Client: The target is a DUF721 domain-containing protein from Flavobacteriales. How does the starting antibody Fv sit on it?

Target: MSNRRNNEFLSIKDVMAHVLQENKLQKGIDLVLIKEAWASVMGSGVVSYTNDVQFKNGVLYVTLTSSVLREELSYGKEKIVKLLNEKLNKMLIKSVKLL

Starting design: VH: EVQLVESGGGLVQPGGSLRLSCAASGFGFSDTIMNWVRQAPGKGLEWVGEIRDEKDSYTTHYAESVKGRFTISRDDSKNSLYLQMNSLKTEDTAVYYCARKVQRWELLLFPLRALAPWGQGTTVTVSS VL: DIVMTQTPLSLSVTPGQPASISCKSSQSLLNKHGINYLNWVLQKPGQSPQRLIYEASNRDSGVPDRFSGSGSGTDFTLKISRVEAEDVGVYYCMQDYSPWTFGQGTKLEIK

Predicted structure:
């Protein structure tokens, strides 16, 4: 059984299914890379207080278990976005929300 | 402005006890690992011990030279760090500094705040 | 404990000449994110210690660019391209990967 069972053409349905699957995989990869960037940029002290990291529509949602740390980081949110995008080597993150 | 101020140093006889204090301000003390460092006259810097934050259950670690004799504690409500020194030896004669572990996020986001992690020190003299 | 070994322990330098200090650690200070937990600290005469370099190569704010740090893993170097009179003091390498340990110190003097 070789690649000779290839479809001779792709239907619009088949192309759309492939695009949707590739987008789902890319979103999963992006989240892993963002979590790694968060740890690398912010350091273990922040990571130890990080309960959850989510990314949707260009917004990074970070849940922190310390209100003191959340307040201090809030003064630097724009620089956090800049440093994270530099680590990611692309302009993926538009803003950060600290919860 | 970050400030660390040590106090409680003095002259004590061998076998005696002394308690040092460190008053902290200008940073999130409760989220910060704190350290004691000492320097004997004419000698280099020597780490004494650390106390971790509440998330790590305030776990402490000590240099072998002071283990069992010194106890580090903290009071996060007062932004204060303490060093209880028991069974003092002449070798414990030094200037004692408190110092915070400066975090990567501070260095990157607030570099001017990250410049002054050390206090002025307090002098302990152990002699008969 | 991570042992930090400095060489030389004493250095006498003519003003305007370069100086170089070596620091070796008994274990790697490089984490999985490529960060070296190595600091260089200067204690000027009669003063408290002050950090010059963090993460092996990054100068603290206000530190002159004649100071440079390099190295990775277990081998690190501090260089002063042109020594000035204000650079006199004792230089320590220090790791903060685990409970802190310091090198023995290098006393820098002007001859």
């Amino acid at each position: 059984m070789s690649n000779r069972r290839n479809n001779e053409f792709l239907s619009i349905k088949d192309v759309m299914a492939h695009v949707l699957q590739e987008n789902k995989l890319q979103k999963g990869i992006d989240l892993v890379l963002i979590k790694e960037a968060w740890a690398s940029v912010m350091g273990s002290g922040v990571v130890s207080y990080t309960n959850d990291v989510q990314f949707k529509n260009g917004v990074l949602y970070v849940t922190l278990t310390s209100s003191v740390l959340r307040e201090e980081l809030s003064y630097g949110k724009e620089k956090i976005v800049k440093l994270l995008n530099e680590k990611l080597n692309k302009m993926l993150i538009k803003s950060v929300k600290l919860l | 402005e970050v400030q660390l101020v040590e106090s409680g140093g003095g002259l004590v006889q061998p076998g005696g006890s002394l308690r040092l204090s460190c008053a902290a301000s200008g940073f999130g003390f409760s989220d910060t690992i704190m350290n004691w460092v000492r320097q004997a006259p004419g000698k280099g810097l020597e780490w004494v011990g650390e106390i971790r934050d509440e998330k790590d259950s305030y776990t402490t670690h000590y240099a072998e030279s002071v283990k069992g004799r010194f106890t580090i504690s903290r009071d996060d409500s007062k932004n204060s760090l303490y060093l209880q020194m028991n069974s003092l030896k002449t070798e414990d004669t030094a200037v004692y500094y408190c110092a915070r572990k400066v975090q990567r996020w501070e260095l990157l986001l607030f570099p001017l705040r990250a410049l002054a992690p050390w206090g002025q020190g307090t002098t302990v003299t152990v002699s008969s | 404990d991570i042992v930090m070994t400095q060489t030389p322990l004493s250095l006498s330098v003519t003003p305007g000449q370069p100086a170089s200090i070596s620091c070796k650690s008994s274990q790697s200070l490089l984490n999985k994110h490529g960060i070296n937990y190595l600091n260089w600290v200067l204690q000027k005469p009669g003063q408290s210690p002050q950090r010059l370099i963090y993460e092996a190569s990054n100068r603290d704010s206000g530190v002159p660019d004649r100071f440079s740090g390099s190295g990775s893993g277990t081998d690190f170097t501090l260089k002063i391209s042109r020594v000035e009179a204000e650079d006199v003091g004792v230089y320590y390498c220090m790791q903060d990967y685990s409970p802190w340990t310091f090198g023995q110190g290098t006393k820098l003097e002007i001859k």

Consultant: Every structure and binding outcome here is computed, with nothing measured. HC and LC mark the binder's heavy and light chains, and unprefixed residues are the target's. Numbering is sequential along each chain.

The site is mostly helical. CDR-H3 lays HC W105 against V46, L69, E72 and L73, while HC L108, HC L109 and HC F110 cover V41, Y75, K79, I80 and L83. HC R104 hydrogen-bonds to the backbone of S40 and V41, and HC R113 forms a salt bridge with E72. CDR-H1 and CDR-H2 gather around Y49, and LC H33 rests on A39 and S40.

Client: Trial 1 makes HC S30R, D31E, D53M and R104G. What happens?

Consultant: It underperforms the start in silico by a wide margin. HC S30 only grazes the target, but HC D31 hydrogen-bonds to Y49, S66 and the L69 backbone, HC D53 to Y49, and HC R104 to the target backbone. Disturbing that network plausibly hurts, though the variant has no reliable pose to inspect. The start remains the incumbent, our best so far.

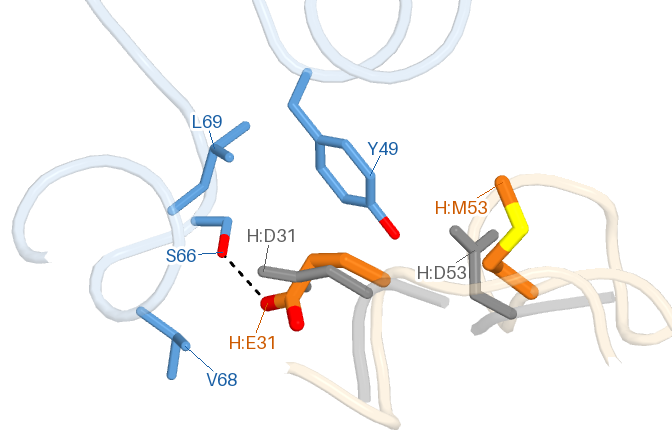
HC D31E and D53M near Y49, S66, V68 and L69, with old side chains gray, new ones orange and target residues blue. Each close-up shows one of several predicted models, with close polar atoms joined by dashes; the text goes by what most predictions agree on, which may be fewer bonds.

Client: And trial 2, HC R104V with W105A?

Consultant: This heavily underperforms in silico, and its placement is uncertain. Valine cannot supply arginine's hydrogen bonds to S40 and V41, and alanine is probably too small for tryptophan's patch around V46, L69 and L73.

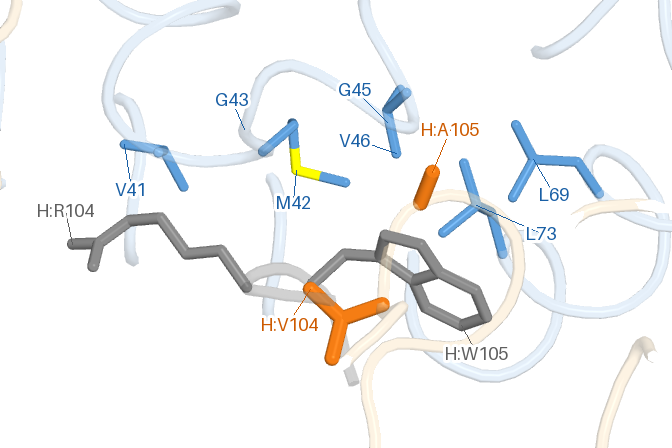
HC W105A and R104V, overlaid on the earlier pose, near V41, M42, V46, L69 and L73.

Client: Trial 3 is HC D53E alone.

Consultant: It outperforms the start in silico and becomes the incumbent. In CDR-H2, the aspartate hydrogen-bonds to Y49, whereas the longer glutamate merely brushes it, so the contacts do not explain the gain.

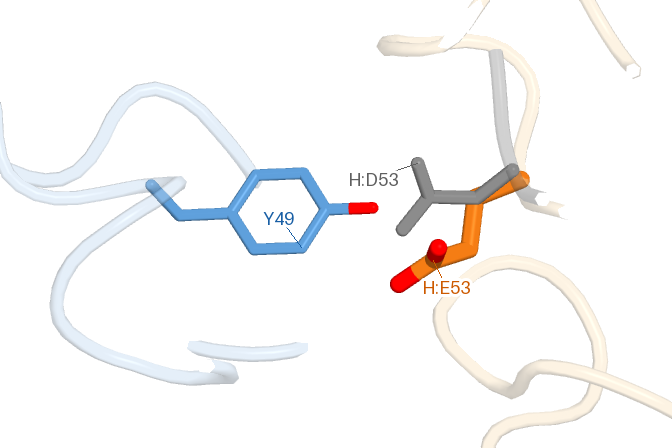
HC D53E beside Y49.

Client: What about HC K55V in trial 4?

Consultant: That mutation underperforms the incumbent in silico. Both side chains lie against S48 and Y49. Lysine's reach or charge may matter in this setting, but the contacts show no clear cause.

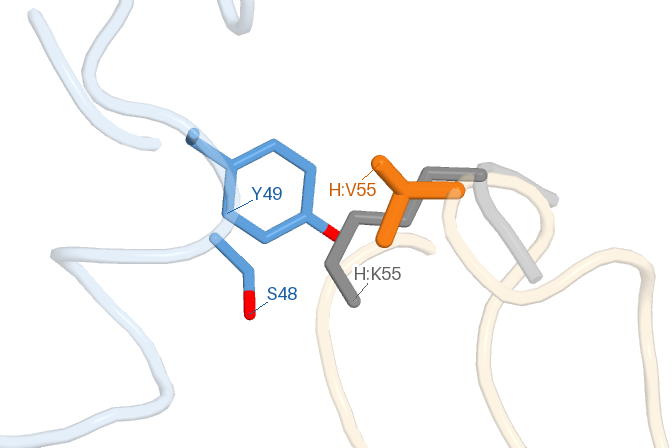
HC K55V beside S48 and Y49.

Client: Trial 5 combines HC D31E, R104L and R113M with LC H33V.

Consultant: In silico it underperforms severely, and no dependable pose emerges. Methionine cannot keep the salt bridge to E72, nor leucine the hydrogen bonds to S40 and V41. The other mutations alter side chains touching Y49 and S40, so the blame cannot be apportioned.

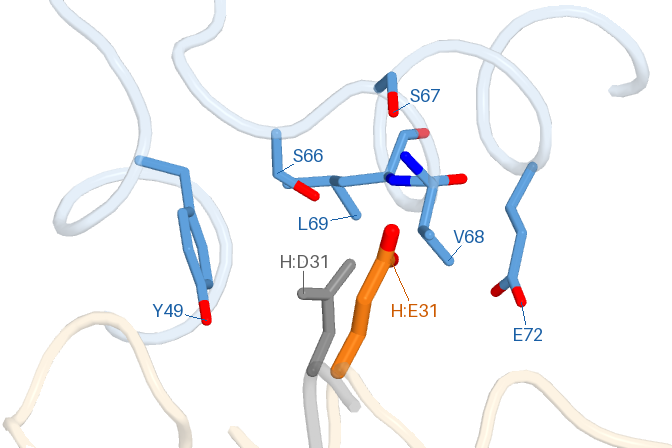
HC D31E, overlaid on the earlier pose, near Y49, S66, V68 and L69.

Client: Trial 6 pairs HC D31I with E53D.

Consultant: The pair outperforms in silico and is carried forward. HC I31 trades aspartate's hydrogen bonds for packing against Y49, V68 and L69, and HC D53 regains its bond to Y49. This incumbent differs from the start only by HC D31I, which isolates that mutation's benefit. Isoleucine likely suits these largely nonpolar neighbours because burying it avoids the cost of stripping water from a charge.

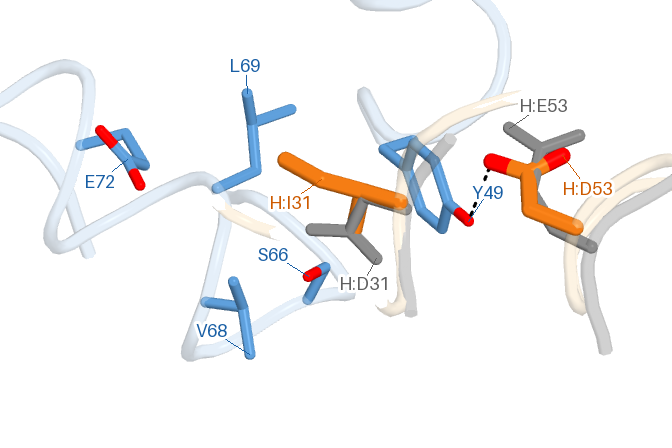
HC D31I and E53D near Y49, S66, V68 and L69.

Client: How does trial 7, HC S30T and L109F, fare?

Consultant: It underperforms in silico. HC T30 stays peripheral, like the serine. HC F109 adds M42, L73 and G76 to leucine's contacts with K79 and I80, but HC G28 loses its backbone bond to E72 and HC F110 leaves Y75. The ring may win its space at the expense of the wider fit.

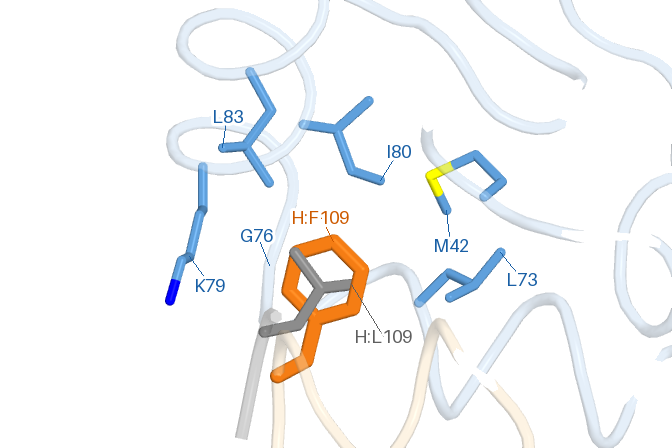
HC L109F among M42, L73, G76, K79 and I80.

Client: Trial 8 is HC L108Y.

Consultant: Tyrosine underperforms leucine in silico. It still meets V41 and L83, but its backbone no longer bonds to K79, and HC R104 loses its bond to V41. The bulkier side chain probably nudges CDR-H3 out of position.

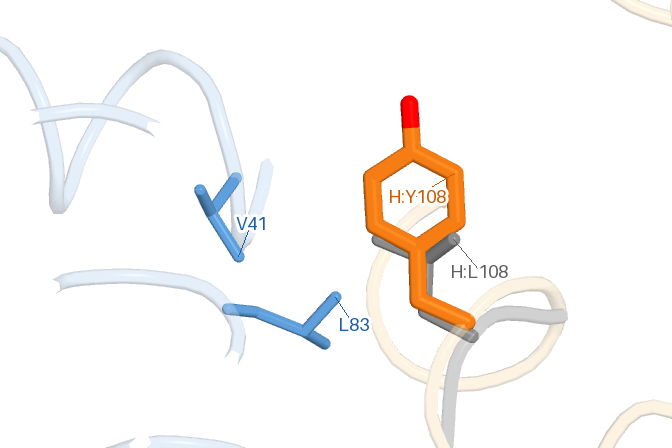
HC L108Y beside V41 and L83.

Client: Trial 9 makes HC D53P, L108F, L109Y and F110L.

Consultant: The set greatly underperforms in silico. Proline gives up the hydrogen bond to Y49. HC F108 shifts toward M42 and I80, HC Y109 moves from K79 and I80 to E72 and Y75, and HC L110 has no lasting contact. This suggests that the larger rings rearrange the loop's hydrophobic stretch.

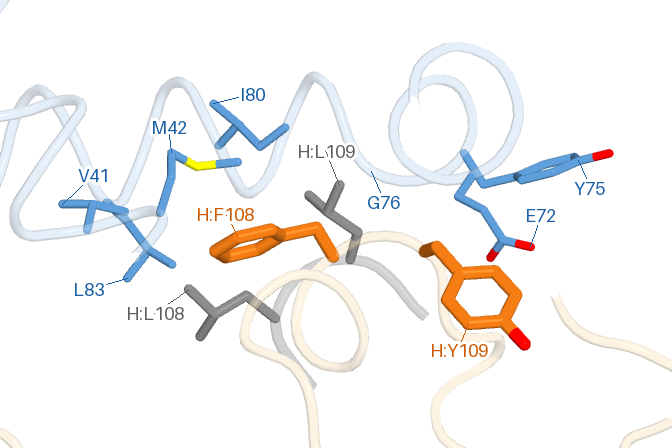
HC L108F and L109Y, with the old binder overlaid on the new pose, near M42, E72, Y75, I80 and L83.

Client: What does LC I35W do in trial 10?

Consultant: It roughly ties the incumbent in silico and is not kept. In CDR-L1, tryptophan rests on S40, which isoleucine only skims. Covering a small polar residue there apparently adds little.

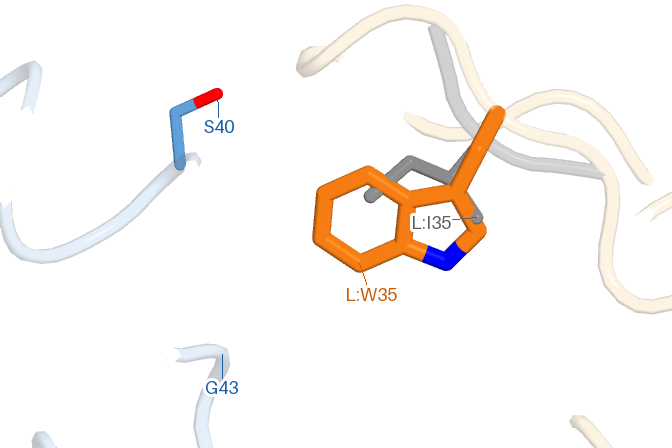
LC I35W near S40 and G43.

Client: Trial 11 brings HC K55V, D56H, L108I and L115R.

Consultant: Together they outperform in silico, giving a new incumbent. HC H56 hydrogen-bonds to S48, where aspartate has no stable contact. HC V55 and HC I108 preserve their predecessors' contacts, and HC position 115 stays off the target. Elsewhere, HC Q103 gains G45, and HC L109 gains L73 and G76. The new bond and snugger loop may both help, but no mutation earns sole credit, and HC K55V alone underperforms in trial 4.

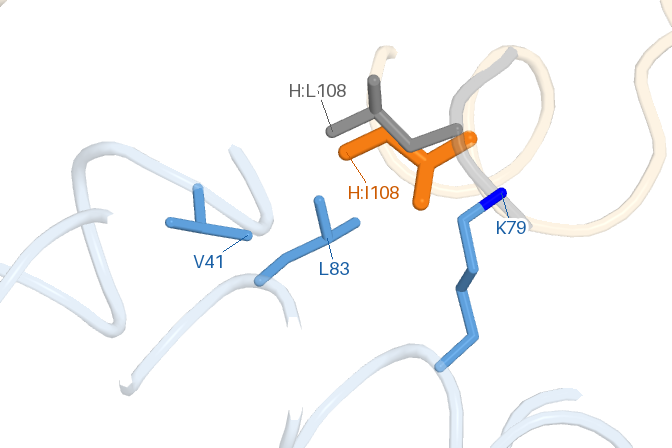
HC L108I beside V41, K79 and L83.

Client: Trial 12 has HC G28S, W105G and L112G, plus LC D60S.

Consultant: Here the variant underperforms sharply in silico. HC G105 keeps a backbone bond with M42 but sheds all of tryptophan's packing on V46, L69, E72 and L73, and HC L109 leaves K79 and I80. HC S28 still bonds to E72, and the other two sites make no steady contact. The missing ring is the likeliest cause, though added glycines could also loosen the loop.

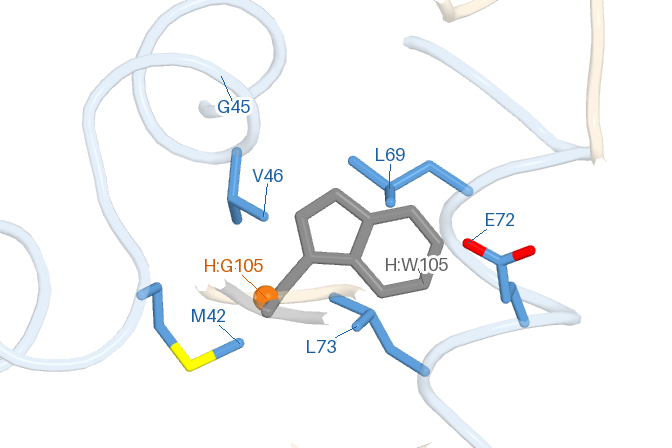
HC W105G near M42, V46, L69, E72 and L73.

Client: And HC R115K with LC L30E, trial 13?

Consultant: The result is about level in silico, so the incumbent stays. Neither position engages the target before or after, which fits the outcome, although HC L109 slips off L73.

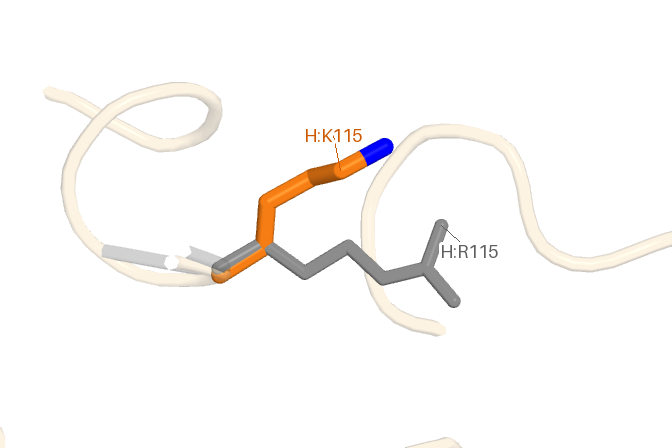
HC R115K, with no target residue close enough to draw.

Client: Trial 14 makes HC G28A, D53K, R104Y and W105Y.

Consultant: This combination underperforms in silico. HC Y105 covers tryptophan's patch and hydrogen-bonds to E72, though the backbone bond with M42 goes. HC A28, HC K53 and HC Y104 still touch the target but lose their predecessors' hydrogen bonds, and HC H56 loses its bond to S48. Packing seems not to make up for those polar contacts.

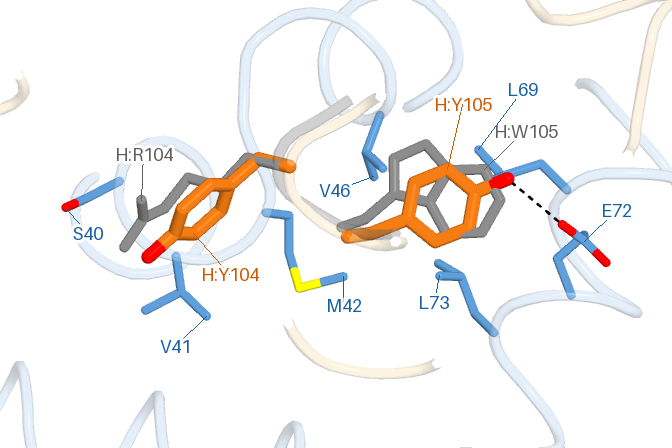
HC W105Y and R104Y near V41, M42, V46, L69, E72 and L73.

Client: Trial 15 combines HC F27M, V55A and R104L with LC H33V.

Consultant: By a large margin, it underperforms in silico. HC L104 hardly reaches the stretch from S40 to G43 that arginine grips. LC V33 keeps S40 but loses A39, HC M27 gives up a faint touch on E72, and HC A55 retains S48 and Y49. The HC H56 bond to S48 also goes. Arginine's loss is a plausible cause, but is not isolated.

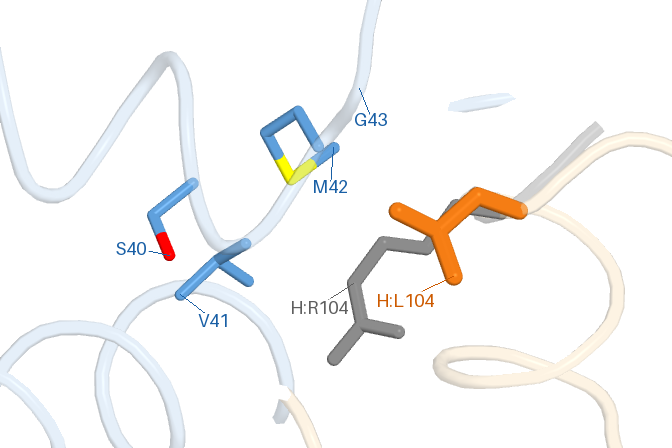
HC R104L near S40, V41, M42 and G43.

Client: Which design ranks highest overall?

Consultant: The one from trial 11, carrying HC D31I, K55V, D56H, L108I and L115R. It far outperforms the start in silico, with a confidently predicted interface.

Final design: VH: EVQLVESGGGLVQPGGSLRLSCAASGFGFSITIMNWVRQAPGKGLEWVGEIRDEVHSYTTHYAESVKGRFTISRDDSKNSLYLQMNSLKTEDTAVYYCARKVQRWELILFPLRARAPWGQGTTVTVSS VL: DIVMTQTPLSLSVTPGQPASISCKSSQSLLNKHGINYLNWVLQKPGQSPQRLIYEASNRDSGVPDRFSGSGSGTDFTLKISRVEAEDVGVYYCMQDYSPWTFGQGTKLEIK

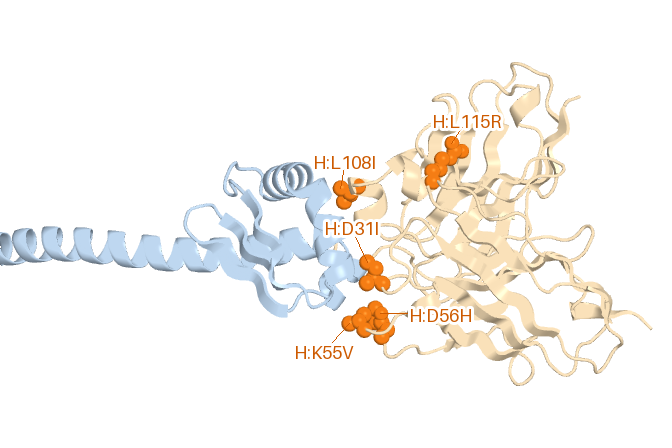
The final complex, with the target pale blue, the binder pale orange and side chains that differ from the start as orange spheres.

Client: So what does this target want from a binder?

Consultant: The predictions favor a hydrophobic centre edged with hydrogen bonds. That means a large aromatic, HC W105, over V46, L69 and L73, and a branched nonpolar residue, HC I31, against Y49, V68 and L69. Aliphatic HC I108 and HC L109 follow the helix around I80, with aromatic HC F110 on Y75.

Around these, they favor HC R104 bonding to the target backbone, HC R113 and the HC G28 backbone engaging E72, and HC H56 reaching S48. HC position 53 accepts either acidic residue, with glutamate ahead in the starting background. Much of this rests on combined mutations, so individual roles remain inferences.

They disfavor shrinking HC W105, replacing HC R104, and putting aromatic rings at HC positions 108 and 109, where extra bulk comes with lost contacts elsewhere.